Client: The target is ribosomal silencing factor RsfS from a Caldisericota bacterium: MEKDYKKLVRIAARNLYNKQAENVFIYDVRNVSPFFDWVLVATGKNETHLRALLESLVEEMEKNFLSPHHIEGEEGKRWVVIDYKGFVVHIFLPEVRRYYEFDRIFEGMKKLRFVYRK

The starting nanobody is: DVQLQESGGGLVQAGGSLRLSCAASGSIDDFAIMGWWRQAPGKEREFVARIDSTGDTVLADSVKGRFTISIDSAENTLALQMNRLKPEDTAVYYCFAYLYRPYWGQGTQVTVSS

The predicted pose of the binder on its target:
Amino acid sequence: MEKDYKKLVRIAARNLYNKQAENVFIYDVRNVSPFFDWVLVATGKNETHLRALLESLVEEMEKNFLSPHHIEGEEGKRWVVIDYKGFVVHIFLPEVRRYYEFDRIFEGMKKLRFVYRK
Amino acid sequence: DVQLQESGGGLVQAGGSLRLSCAASGSIDDFAIMGWWRQAPGKEREFVARIDSTGDTVLADSVKGRFTISIDSAENTLALQMNRLKPEDTAVYYCFAYLYRPYWGQGTQVTVSS
Repeated sequence: MEKDYKKLVRIAARNLYNKQAENVFIYDVRNVSPFFDWVLVATGKNETHLRALLESLVEEMEKNFLSPHHIEGEEGKRWVVIDYKGFVVHIFLPEVRRYYEFDRIFEGMKKLRFVYRK
Repeated sequence: DVQLQESGGGLVQAGGSLRLSCAASGSIDDFAIMGWWRQAPGKEREFVARIDSTGDTVLADSVKGRFTISIDSAENTLALQMNRLKPEDTAVYYCFAYLYRPYWGQGTQVTVSS
């Protein structure tokens, strides 16, 4: 079965949003990346919340038959990167996202909308 | 495994120009986005400029009209042309590349004397 990464990244975004992640955006990188279609970015309020977001996300994506290819930063709980091959997820603490001005690197890129439901 | 190496920093008089370069391991075409950040002594790191693989650019307001970011595909390098330099531009300049996560170089010092 071919994976529909557009559908899957929206499921991921809704999961994070429904678990109270802040500033949840999906950047469309299809025109600039040879490897990924989407970059999903979200903020956890603190280390405990970030851990809960990661656990919830991984569980939700497993229900959709998608396991992480690679996870970085899992032990630090300050900035976690989850590589799902067709898209990448970044979960930050607020001060980390602000310090690097991470969203500035995607400025001007289109965003993919997703439905906000619990 | 991405390695970034900056070069071209140095001391220059106000009003002068410098061109920074950043060499990347592997193909520069693999990065969705490349850019430059800087950090002055006692200040937080700040965004300077970024360019995506289609050539689209974003610059910080403080450098618009003075700095130009570009990719040299033949040399596999990212460049920052800095014109009309001011003492306020004094900082360590860091090269940045985005693959699936961000990578930074070690930085190159730019010092602008009055």

Consultant: All structures and binding effects here are model predictions, so experiments might show something different.

Client: Numbering each chain sequentially, how does the variant with binder Ser53 to Trp, in CDR2, stack up against the starting design?

Consultant: Far behind it on predicted binding. Ser53 lies against target Val32 and hydrogen-bonds to its backbone, whereas the variant cannot be placed reliably. The indole is probably too bulky here.

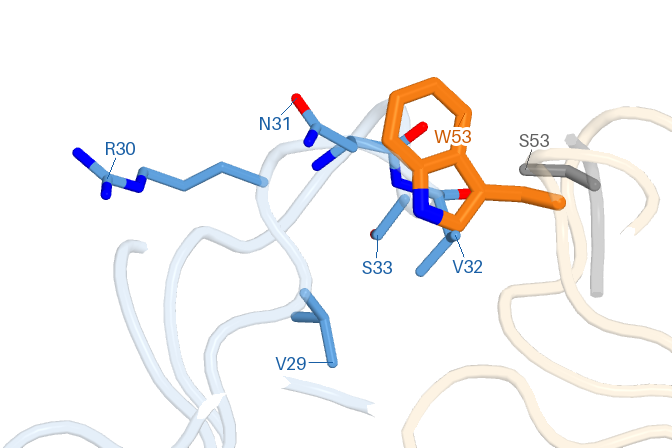
Ser53 to Trp, laid onto the earlier pose near target Asn31, Val32 and Ser33, with the old side chain gray, the new one orange and target residues blue. These views use one predicted model apiece and draw its polar contacts as dashes; the text counts only contacts that most of the models share.

Client: Does binding rise after Phe31 to Trp, in CDR1?

Consultant: No, it is predicted to fall. Either ring only grazes target Val32. Elsewhere, the framework gains contact with target Tyr99 and binder Tyr98 loses target Val39, but neither clearly explains the drop.

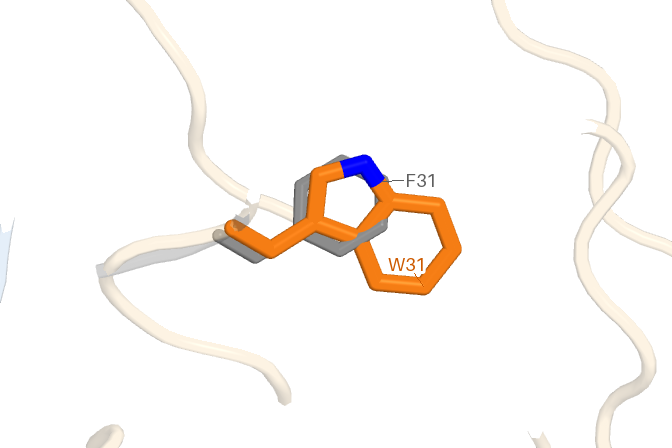
Phe31 to Trp, with no target residue close enough to draw.

Client: Is Phe96 to Tyr, in CDR3, likely to gain or lose affinity?

Consultant: It is expected to lose affinity. Both rings rest on target Ile105, so the added hydroxyl may be poorly suited to this nonpolar spot.

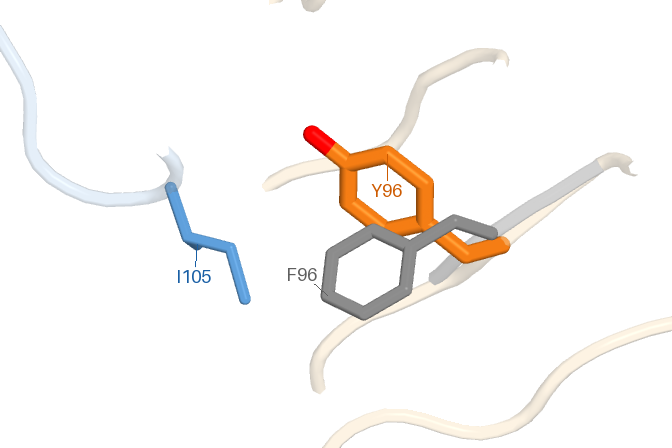
Phe96 to Tyr beside target Ile105.

Client: How does Thr54 to Asn in CDR2, with Tyr100 to Met in CDR3, compare with the current lead?

Consultant: It is predicted to trail the lead, still the starting design. Asn54 turns a glancing contact into a hydrogen bond to the backbone of target Asn31. Met100 keeps target Phe36 and reaches Asp83 and Val88, but the hydrogen bonds to target Glu72 and His90 disappear. That loss may dominate, though neither substitution is tested alone.

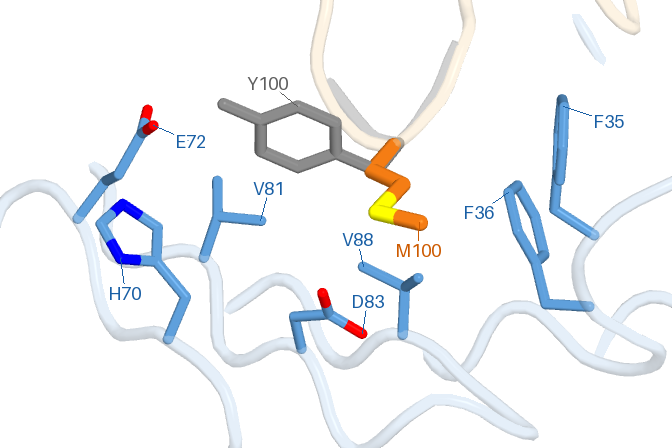
Tyr100 to Met among target Phe36, Glu72, Asp83 and Val88.

Client: Does binding improve with Asp30 to Ser in CDR1 plus Leu99 to Asn in CDR3?

Consultant: No, predicted binding stays about flat, so neither is kept. Both original residues lean on target Phe35; Asn99 still does, while Ser30 hardly reaches it. A hydrophobic side chain seems dispensable at binder position 99.

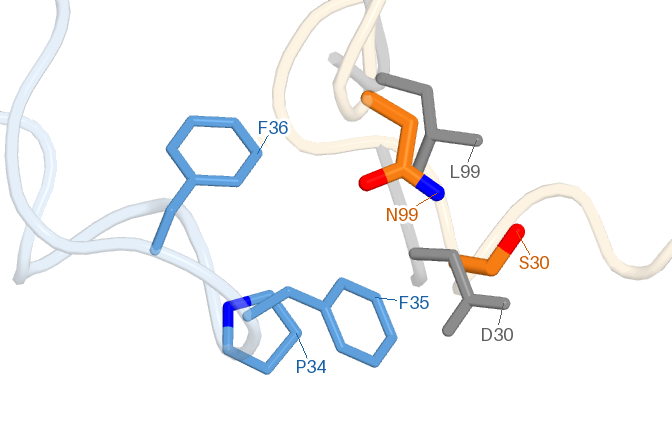
Asp30 to Ser and Leu99 to Asn near target Pro34, Phe35 and Phe36.

Client: Should Asp52 to Thr, in CDR2, gain or lose affinity?

Consultant: Likely neither; computed affinity holds, and the lead is unchanged. Threonine sits against target Val32 as aspartate does, suggesting that the charge is unnecessary.

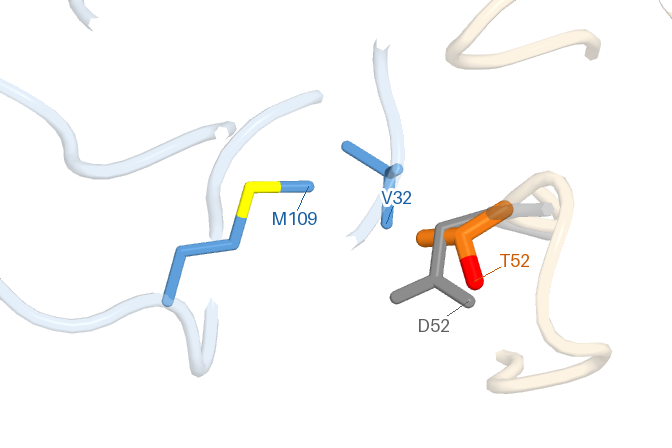
Asp52 to Thr near target Val32 and Met109.

Client: Where does Pro102 to Lys, in CDR3, stand against the current lead?

Consultant: Far behind in the predictions. Proline nestles against target Trp79 and Phe102, and the lysine variant has no dependable modelled arrangement. Burying a charge among those rings is probably costly.

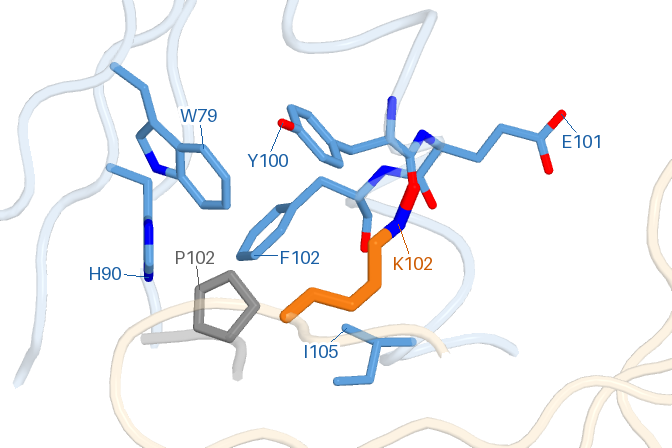
Pro102 to Lys among target Trp79, Tyr100, Phe102 and Ile105.

Client: Does binding rise after Arg101 to Pro, in the same loop?

Consultant: No, modelled binding falls. The salt bridge to target Glu72 goes, as do binder Tyr100's hydrogen bonds to target Glu72 and His90. Proline removes the charge and may also distort the loop.

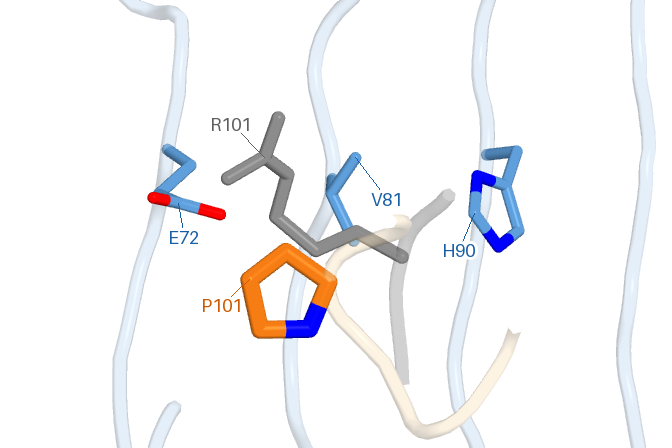
Arg101 to Pro near target Glu72, Val81 and His90.

Client: Is Asp52 to Met likely to gain or lose affinity?

Consultant: A loss is predicted. Methionine keeps target Val32 and adds Met109, while binder Ser53 stops packing against Val32. The threonine variant loses that packing harmlessly, so methionine's length is the likelier problem.

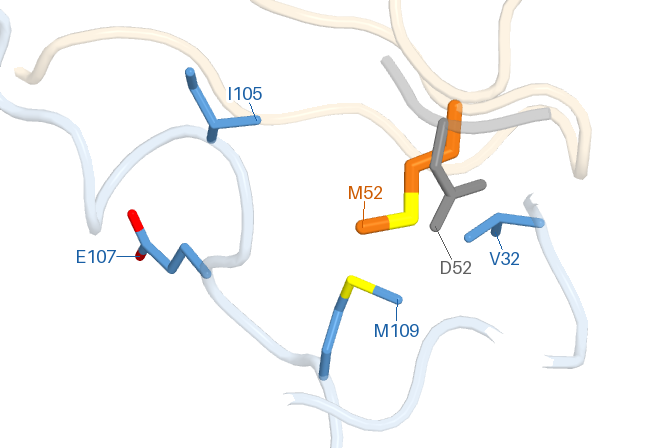
Asp52 to Met near target Val32, Glu107 and Met109.

Client: How does Ser53 to Glu stack up?

Consultant: Far behind the current lead, by prediction. Serine's backbone hydrogen bond with target Val32 gives way to a complex too uncertain to interpret. Together with the tryptophan result, this suggests that the site needs a small residue.

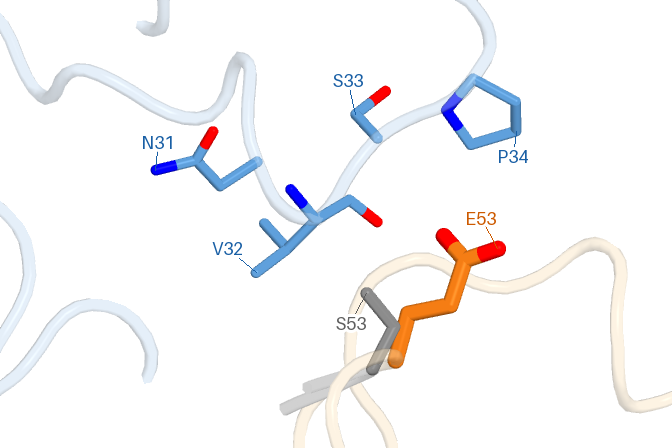
Ser53 to Glu near target Asn31, Val32, Ser33 and Pro34.

Client: Does binding rise after Ala32 to Ile, in CDR1?

Consultant: Yes, predicted binding rises, and this becomes the current lead. Alanine touches target Val32 and Ser33; isoleucine extends to Phe35 and Phe36 as well, plausibly filling hydrophobic space. The framework also gains contacts with target Tyr99, although some packing elsewhere is lost.

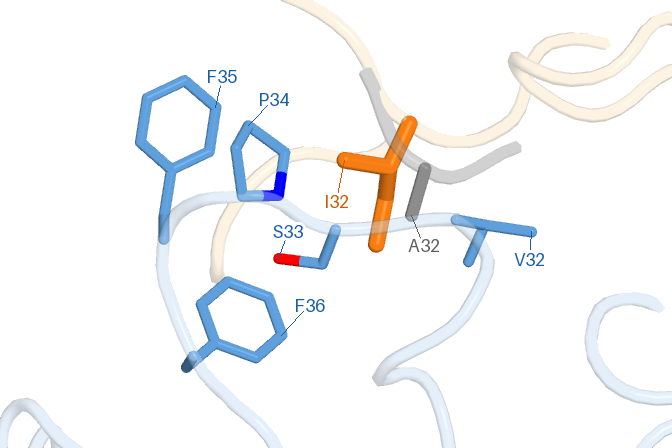
Ala32 to Ile beside target Val32, Ser33, Phe35 and Phe36.

Client: Would Leu99 to Asp with Pro102 to Leu, both in CDR3, gain or lose affinity?

Consultant: The pair is expected to gain affinity, and both join the current lead. Pro102 by now rests only on target Trp79, whereas leucine spans target Trp79, Tyr100 and Phe102. Asp99 gives up leucine's contact with target Phe35 and merely brushes Phe36. Better filling of the aromatic patch is a plausible cause, but the two effects cannot be separated.

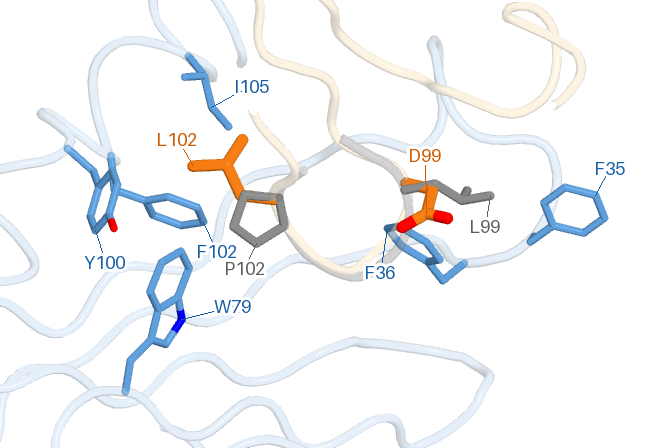
Leu99 to Asp and Pro102 to Leu with target Phe35, Phe36, Trp79, Tyr100 and Phe102.

Client: How does Val58 to Pro, in CDR2, fare against that lead?

Consultant: Far behind on computed binding. Valine lies against target Glu107, which proline scarcely reaches, and binder Tyr100 loses its backbone hydrogen bond to target His90. Proline lacks a backbone NH and may disturb the local fold.

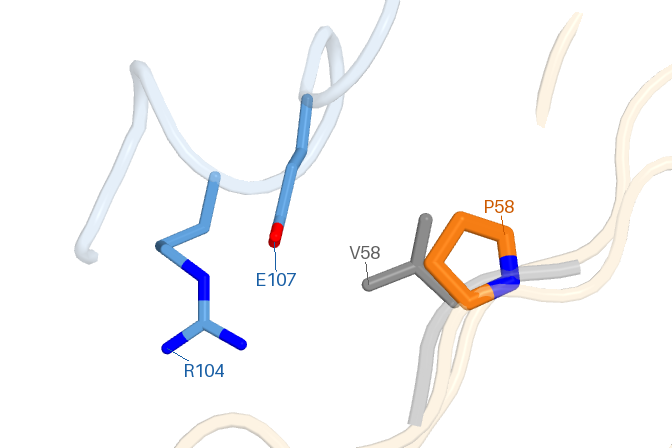
Val58 to Pro near target Arg104 and Glu107.

Client: Does binding increase with Arg50 to Gln, also in CDR2?

Consultant: No, it is predicted to fall sharply. Arginine hydrogen-bonds to the backbones of target Ile105 and Glu107; glutamine holds only Ile105. Binder Trp37 and Phe47 also lose their hydrogen bonds to target Tyr100 and Glu101, so arginine's reach may help seat the framework.

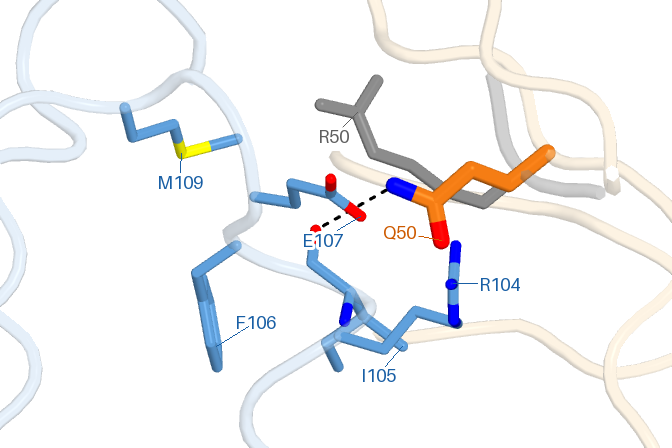
Arg50 to Gln near target Ile105, Phe106 and Glu107.

Client: Is Arg50 to Leu likely to gain or lose affinity?

Consultant: A large loss is expected. Leucine still contacts target Ile105 but makes neither of arginine's hydrogen bonds, and the same framework bonds vanish. Packing alone appears insufficient here.

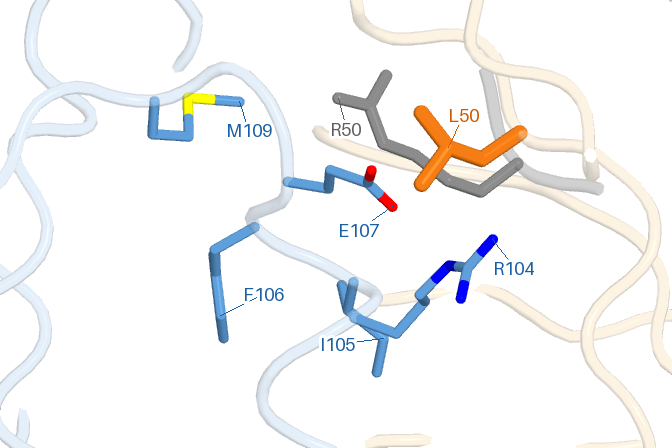
Arg50 to Leu near target Ile105, Phe106 and Glu107.

Client: How does binder Tyr100 to Arg stack up against the current lead?

Consultant: Ahead of it on predicted binding, so it is kept. In this lead, tyrosine lies against target Phe36, Asp83 and Val88. Arginine retains Phe36, Val88 and the backbone hydrogen bond to target His90, and forms a salt bridge with Asp83. Its long stem and charged tip seem to suit this mixed surface. The earlier methionine reaches the same residues without a charge, though in a different background.

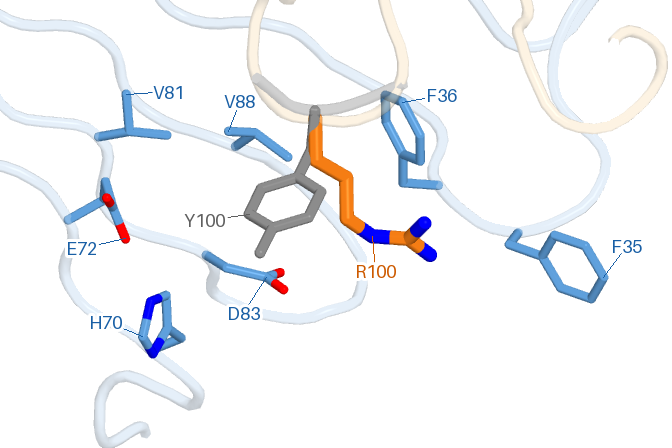
Tyr100 to Arg among target Phe36, Glu72, Asp83 and Val88.

Client: Which design is best overall?

Consultant: The one combining Ala32 to Ile, Leu99 to Asp, Tyr100 to Arg and Pro102 to Leu. It is predicted to bind far better than the start, with a confidently modelled interface.

Its sequence is: DVQLQESGGGLVQAGGSLRLSCAASGSIDDFIIMGWWRQAPGKEREFVARIDSTGDTVLADSVKGRFTISIDSAENTLALQMNRLKPEDTAVYYCFAYDRRLYWGQGTQVTVSS

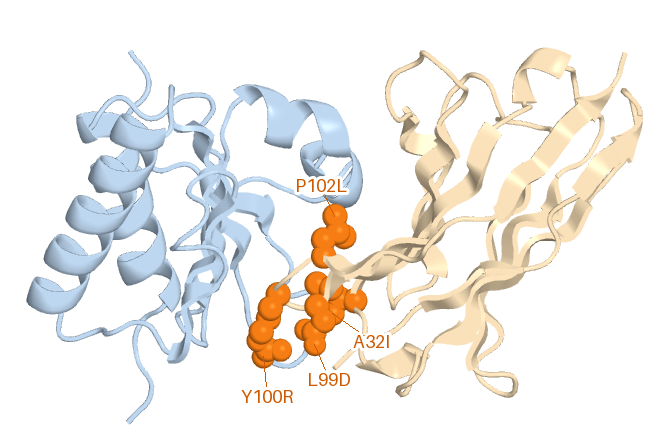
The final complex, with the target pale blue, the binder pale orange and side chains that differ from the start as orange spheres.

Client: What does this target want from a binder?

Consultant: The predictions favor branched hydrophobic residues on its aromatic patches: Ile32 by target Phe36, and Leu102, tested only alongside Asp99, by target Trp79 and Phe102. They favor arginines with specific partners: binder Arg50 for the target backbone at Ile105 and Glu107, Arg100 for target Asp83, and Arg101 for target Glu72. Binder Ile33, Trp37, Arg45, Phe47, Tyr98 and Trp104 also carry the interface, though no variant tests them.

On the binder, they favor keeping Phe31, Val58, Phe96, the small Ser53 and a short side chain at 52, while 30 and 99 look more tolerant. They disfavor larger residues at 53, methionine at 52, proline at 58 or 101, lysine at 102, and shorter, uncharged replacements for Arg50.